# Fitting a nanobody to a Halobacterium methyltransferase

How do you grip a protein surface where hydrophobic side chains and an exposed strand backbone lie among arginines? The first favor close packing, the second offers hydrogen bonds, and the arginines bring positive charge right next to both. That was the problem posed by this site on a methyltransferase from Halobacterium sp. CBA1126.

Our target: MSEDLASRRGTETTVYQPSEDSLLLAEAAVGEVGQRARVLDVGTGSGYVAATVADEAGASVVASDLNPFACAQARDRGVPVVRADLTAAFRADVFDAVLFNPPYLPRDEDAARDDWMEVALSGGETGREVVEPFLDDVGRVLAPDGFVLLLVSTLTGVDEVVEYAGDRGFSAAAVREESHSFETLTVLKLWNN

Our starting nanobody: QVQLVESGGGLVQPGGSLRLSCAASGFTESVKSMGWFRQDPGKEREFVAALLVPGDIPAYADSVKGRFTISRDNAKNTLYLQMNNPKPEDTAVYYCARADRNGRLDNPEYYDYWGQGTQVTVSS

Predicted starting complex, target first:
């Protein structure tokens, strides 16, 4: 059996693959991030967003993911990566931009055996249980004038995310939107005043 | 001939400070990452800190974040580890490592070049 076939099976069951949300976040990031920017891609998954931003914007991008299979796939894509929970591996005032496509879907019925795919997709009961801890700490790692680009679905509750971020001192603007049959995907830009 | 040479190890009291240095020489490729790892006898090397050299982006193990600082002097081709408020658990041989390709910064197998190590002993 070829390496490619076994890799694709493992990928489909253990690592979230790029989809419309990842593409939208990458497009927004390339438009917002300048050359030489220091960028963190949180929950990088396959490394697609990180690699795209490094290649197309010329930024210095490091990725993080708690899933060791995602870290291996991002490494294979040529992305510098650290296995870490959210922003935990990094100190204050590092990044000009932090990118995050959080899990926001109901539990994945097909991933009963793949804890990592469920982590990648499920945002808990509200769809916000991963986003809220991220927003609690991300301000710490932002450099002066740094910002967050956060992918949010209507399934998560965009207004609720904006309100939560505002309670932590963030201003917010929608910089990209893309409507689909069962959700609207929004990339929010967040920054501190 | 490529070489990484650590220095600055020794005995330090808890709550004190120590700065490790790693001088790189003989390298012709552009560096991608450098890191510090540590090892107790009979155990595997443990990630301490890494620096993605393009952009000077540091990453740390949870156990040292807030106490240790990785940095680099580009002109001198020297990597540093500033160890503030060391604890007895930080006692180990510390190794400098270098990679000329991208990969997993916290994995020893990512790094192709290693120094010989310097002993740090935290006592009181």
């Amino acid at each position: 059996m070829s390496e490619d076939l076994a890799s694709r099976r493992g990928t489909e069951t253990t690592v979230y693959q790029p989809s419309e949300d990842s593409l939208l976040l990458a497009e927004a990031a390339v438009g917002e991030v300048g050359q030489r920017a220091r960028v963190l891609d949180v929950g990088t998954g396959s490394g697609y967003v990180a690699a795209t931003v490094a290649d197309e914007a010329g930024a210095s991008v490091v990725a993080s993911d708690l899933n060791p299979f995602a870290c291996a796939q991002a490494r294979d894509r040529g992305v510098p990566v650290v296995r870490a929970d959210l922003t935990a591996a990094f100190r204050a005032d590092v990044f000009d931009a932090v990118l995050f496509n959080p899990p926001y879907l109901p539990r994945d019925e097909d991933a009963a055996r793949d804890d990592w795919m469920e982590v990648a997709l499920s945002g808990g009961e509200t769809g916000r249980e991963v986003v809220e801890p991220f927003l609690d700490d991300v301000g710490r790692v932002l450099a002066p004038d740094g910002f967050v680009l956060l992918l949010v679905s209507t399934l998560t509750g965009v207004d609720e995310v904006v309100e939560y971020a505002g309670d932590r001192g963030f201003s917010a603007a929608a910089v990209r939107e893309e409507s689909h049959s069962f959700e609207t995907l929004t990339v929010l830009k967040l920054w501190n005043n | 001939q490529v070489q990484l040479v650590e220095s600055g190890g020794g005995l330090v009291q808890p709550g004190g400070s120590l700065r490790l240095s790693c001088a790189a020489s003989g390298f012709t490729e552009s560096v991608k990452s450098m890191g510090w790892f540590r090892q107790d006898p009979g155990k595997e090397r443990e990630f301490v800190a890494a620096l993605l050299v393009p952009g000077d982006i540091p990453a740390y193990a949870d156990s040292v974040k807030g106490r240790f600082t990785i940095s680099r002097d580009n002109a001198k081709n020297t990597l540093y580890l500033q160890m503030n408020n060391p604890k007895p658990e930080d006692t180990a041989v510390y190794y400098c490592a270098r990679a000329d390709r991208n990969g997993r910064l916290d994995n020893p197998e990512y790094y192709d070049y290693w120094g010989q190590g310097t002993q740090v002993t935290v006592s009181s």

Residues are numbered sequentially along each chain, not by an antibody scheme. All structures and binding effects here came from computation, not measurement. Each mutant carried one replacement and was compared with the best design so far, which I'll call the template.

## A59S

We begin in the binder's CDR2 with A59S, which was predicted to weaken binding greatly. The alanine had rested against target F90, and with serine the nanobody could not be placed reliably. Serine adds only a hydroxyl, but burying that group beside an aromatic ring probably cost it its water partners. Alanine stayed.

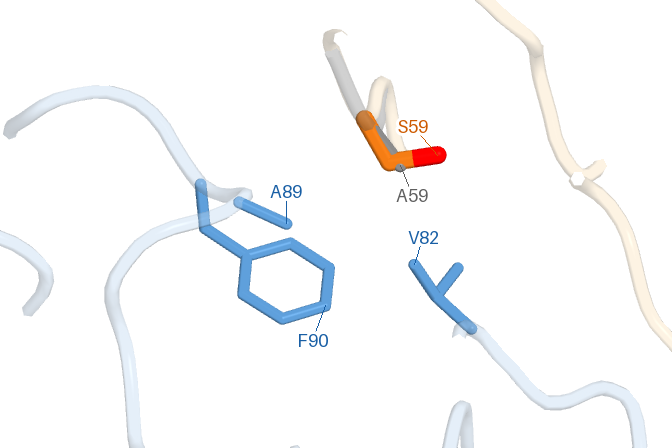
A59S near target V82, A89 and F90, with the old side chain in gray, the new one in orange and target residues in blue. Each close-up shows one of several predicted models, with close polar atoms joined by dashes; the text goes by what most predictions agree on, which may be fewer bonds.

## L105V

L105V, in CDR3, underperformed badly in silico. The leucine had paired its backbone with that of target V81 and laid its side chain against V82. The mutant docked differently, with its valine making a backbone hydrogen bond to target A172 instead. Perhaps the shorter, beta-branched side chain fitted the original strand poorly. The template was unchanged.

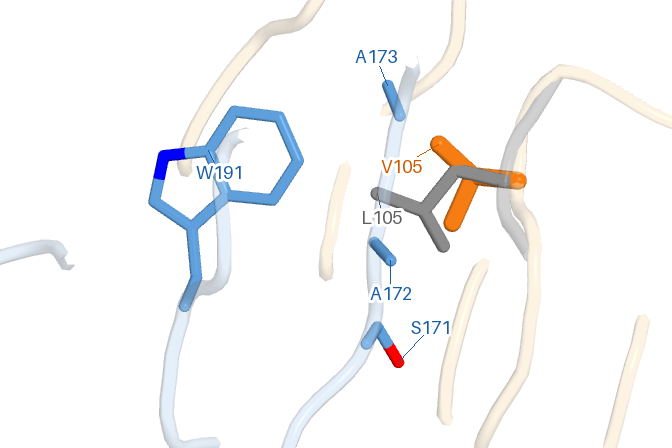
L105V with target S171, A172, A173 and W191, the template overlaid on the mutant's pose.

## G55M

Back in CDR2, G55M was computed to be highly unfavorable. The glycine backbone had hydrogen-bonded to target R38, whereas the mutant had no convincing binding mode. Methionine has the same backbone groups, so I suspect crowding or a loop shape that suited glycine. It was not kept.

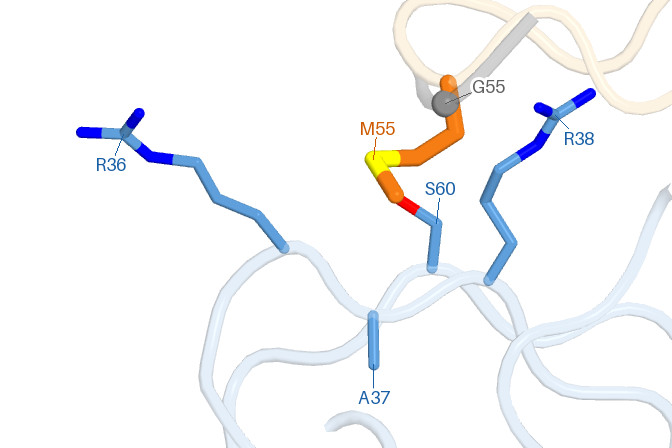
G55M overlaid on the template's pose, near target R36, A37, R38 and S60.

## L105G

With L105G, predicted binding was sharply reduced. Where leucine had engaged target V81 and V82, glycine left the whole placement uncertain. Glycine can still make backbone hydrogen bonds, which suggests that the leucine side chain helped hold CDR3 in position for them. Leucine remained.

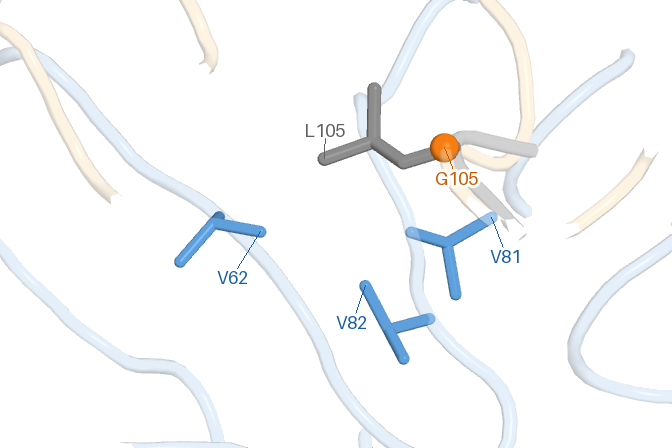
L105G overlaid on the template's pose, near target V62, V81 and V82.

## R104S

One residue earlier, R104S was predicted to strengthen binding greatly. The binder's arginine had lain against target V81 and R83, bringing two positive charges together. Serine only grazed target C71, R75 and V81, and elsewhere the bond from binder G55 to target R38 disappeared.

So why would lighter contact help? A reasonable inference is that serine relieved both repulsion and crowding beside the paired backbones. This mutant became the template.

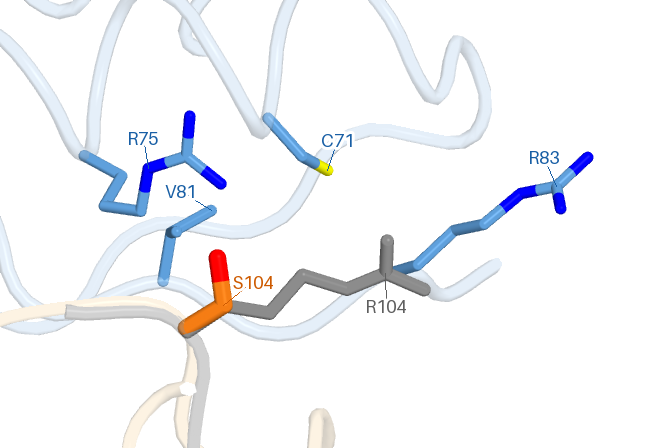
R104S among target C71, R75, V81 and R83.

## Y110D

Further along CDR3, Y110D outperformed the new template in silico. Tyrosine had made no consistent contact, while aspartate lay against target R75 and formed a salt bridge with it. An acid suits an arginine-rich surface, but trading a bulky ring for a smaller polar group may have helped in its own right. Y110D was carried forward with R104S.

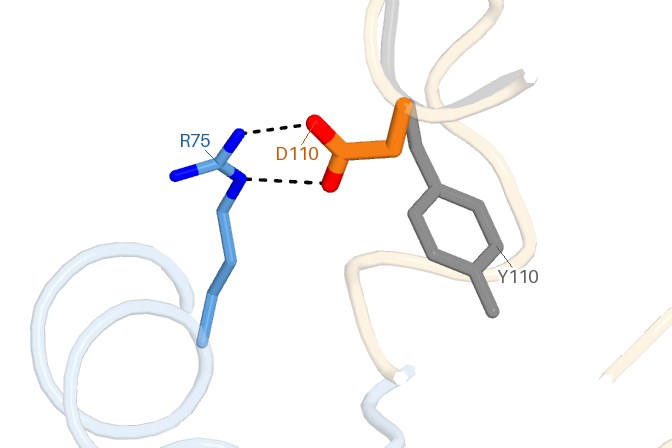
Y110D beside target R75.

## L105Y

L105Y was predicted to be very harmful and was dropped. Leucine's backbone bond to target V81 vanished, and tyrosine found no stable partner. The nanobody shifted, separating binder L52 and N102 from target P80, and binder I57 from target S60. With smaller and larger residues both faring poorly, this position seemed to need leucine's particular shape.

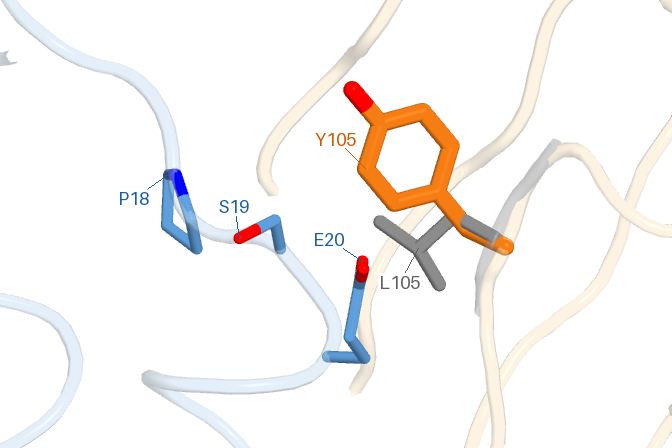
L105Y with target P18, S19 and E20, the template overlaid on the mutant's pose.

## S104F

Next came S104F, computed to be unfavorable. Phenylalanine pressed against target C71, A72, R75 and V81, a patch that serine had hardly brushed. Notice that more contact did not make a better design. Since phenylalanine is neutral, bulk itself was probably a liability here. Serine stayed.

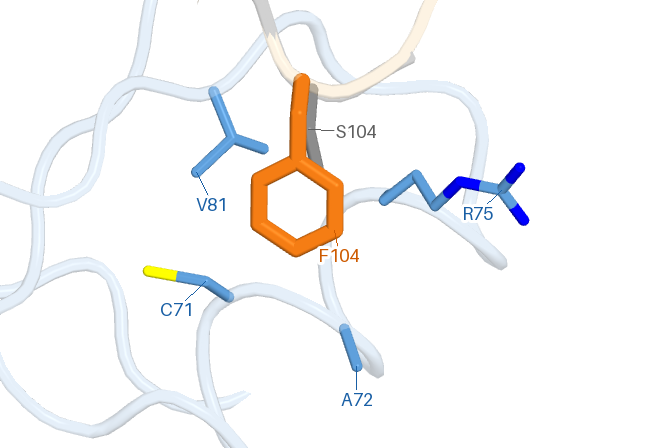
S104F among target C71, A72, R75 and V81.

## P54R

In CDR2, P54R left predicted binding essentially unchanged. Proline had just skimmed target S60; arginine settled against it and hydrogen-bonded to the backbone of target G58. The cost of ordering a long, flexible side chain may have canceled that gain. The template kept proline.

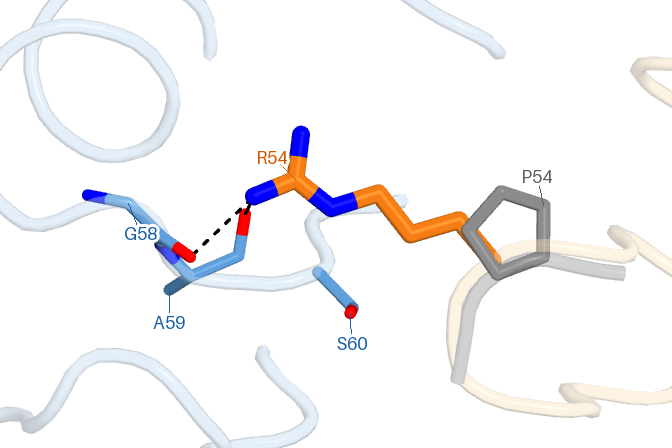
P54R beside target G58, A59 and S60.

## P54K

P54K was predicted to be harmless, but no help. Like arginine, lysine reached the target's G58 backbone and leaned on S60. Binder G55 gained a backbone hydrogen bond to target S60, while binder Y60 lost its packing against target R91. These changes may have offset each other, and lysine was not adopted.

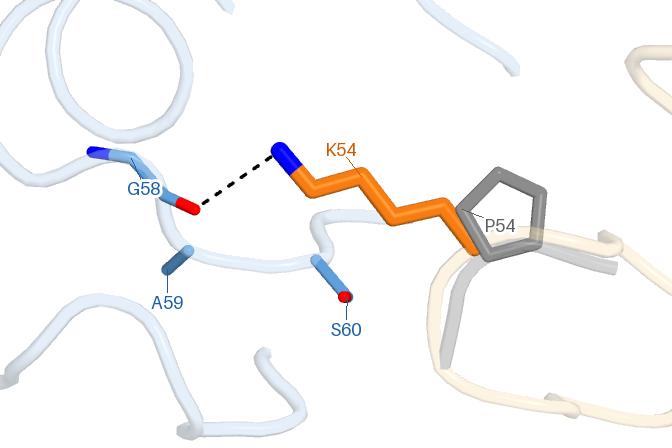
P54K beside target G58, A59 and S60.

## P54D

What about the opposite charge? P54D roughly matched the template in silico. Aspartate turned proline's glancing contact with target S60 into packing and a hydrogen bond. Since neither charge mattered much, I would read this position as a tolerant edge of the interface. Proline again stayed.

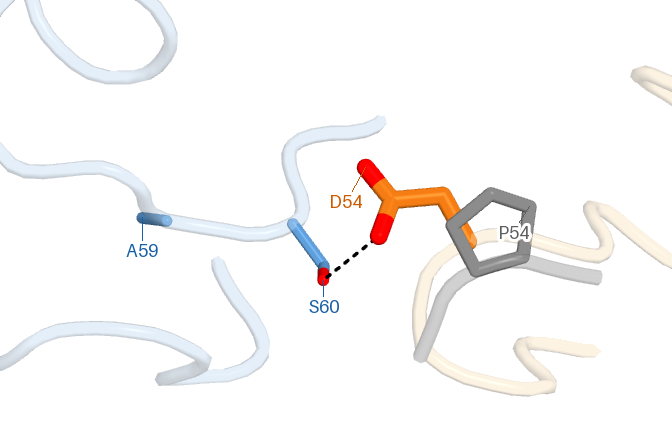
P54D beside target A59 and S60.

## D110Q

Returning to CDR3, D110Q was computed to be about neutral. The salt bridge to target R75 gave way to a faint contact. Binder N102 gained packing against target G78, as did binder L105 against target P80, while binder I57 lost touch with target V62.

So the salt bridge appeared dispensable. Either the new packing compensated, or much of the earlier benefit had come from replacing tyrosine with something smaller and polar. The template retained aspartate.

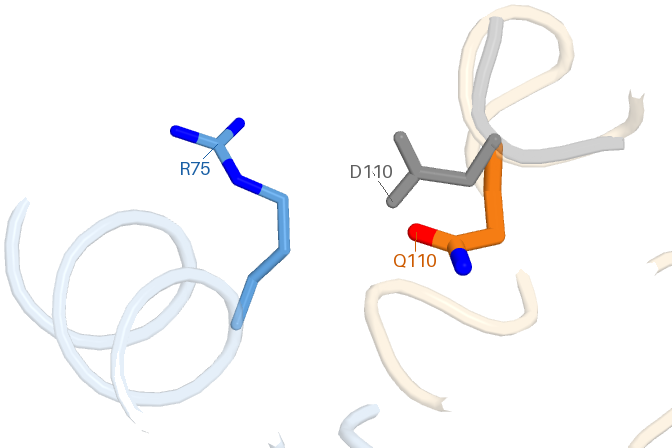
D110Q beside target R75.

## G103R

Predicted binding was also little changed by G103R. Arginine preserved glycine's backbone pairing with target V81 and added contact with target R75. Nearby, binder L105 picked up target P80, but binder N102 lost its hydrogen bond to target G78. The intact pairing may explain why so large a replacement was tolerated. It was not carried forward.

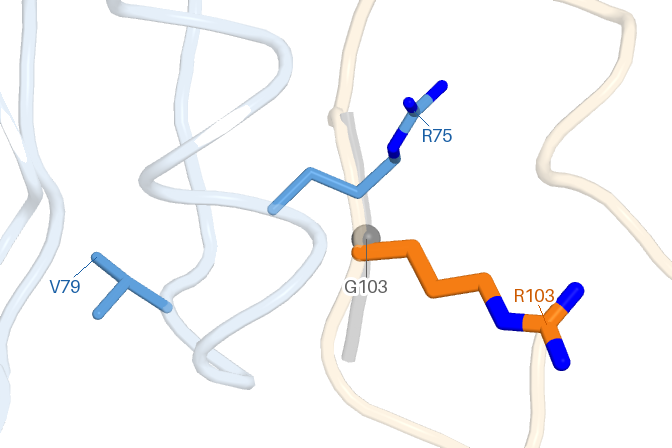
G103R near target R75 and V79.

## N102D

Next door, N102D neither outperformed nor underperformed in silico. Aspartate still rested on target P80 but lost asparagine's hydrogen bond to the target's G78 backbone, as you would expect when an amide donor is removed. Binder I57 also lost contact with target V62. That hydrogen bond apparently contributed little, and the template stood.

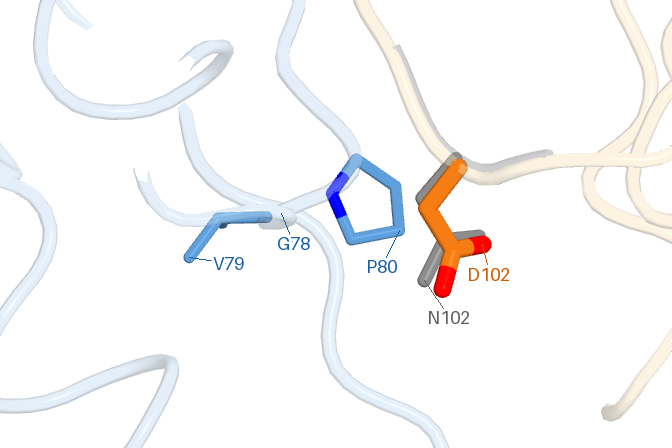
N102D beside target G78, V79 and P80.

## I57F

The CDR2 replacement I57F was predicted to weaken binding severely. Isoleucine had nestled among target R38, S60, V62 and F95, but with phenylalanine no dependable complex emerged. Both are hydrophobic, so the likely problem was fitting a broad, rigid ring into that space. Isoleucine stayed.

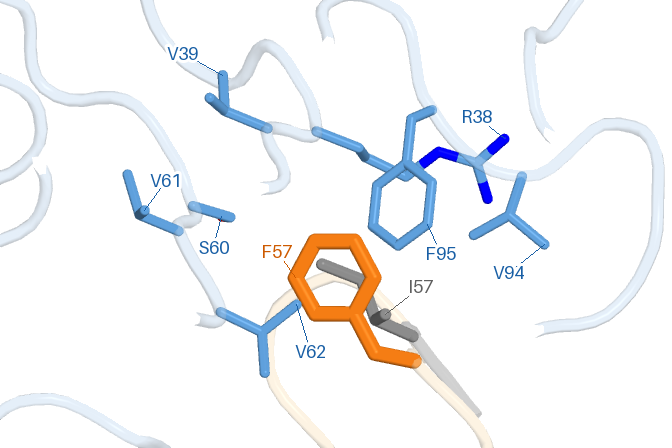
I57F with target R38, V39, S60, V61, V62, V94 and F95.

## R104S with Y110D

The best design overall carried R104S and Y110D. It far outperformed the starting nanobody in silico, and its interface was predicted with confidence.

Its sequence: QVQLVESGGGLVQPGGSLRLSCAASGFTESVKSMGWFRQDPGKEREFVAALLVPGDIPAYADSVKGRFTISRDNAKNTLYLQMNNPKPEDTAVYYCARADRNGSLDNPEDYDYWGQGTQVTVSS

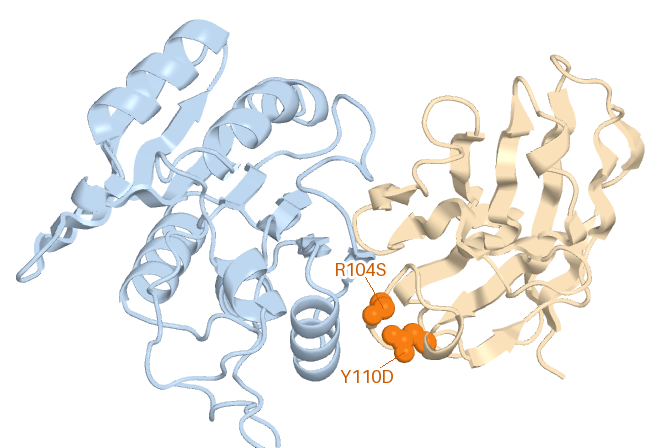
The whole final complex, with the target in pale blue, the binder in pale orange and the R104S and Y110D side chains as orange spheres.

So what did this target want from a binder? The predictions favored backbone pairing supported by well-fitted nonpolar side chains. Binder G103 and L105 paired with target V81, and binder D106 bonded to the backbone of target R83. From the framework, Y60 and K65 bonded to the backbones of target A89 and A88. Binder L52, I57 and A59 covered target P80, the V62 and F95 patch, and F90, respectively. Of these binder residues, L52, Y60, K65 and D106 were never varied.

On the binder, the predictions favored keeping leucine at 105, isoleucine at 57, alanine at 59 and glycine at 55. They preferred a small, neutral serine at 104, and aspartate or glutamine at 110. Positions 54, 102 and 103 accepted the replacements tried, without benefit. What they argued against was arginine or an aromatic ring at 104, extra bulk at 55 or 57, a hydroxyl at 59, and either shrinking or enlarging the side chain at 105.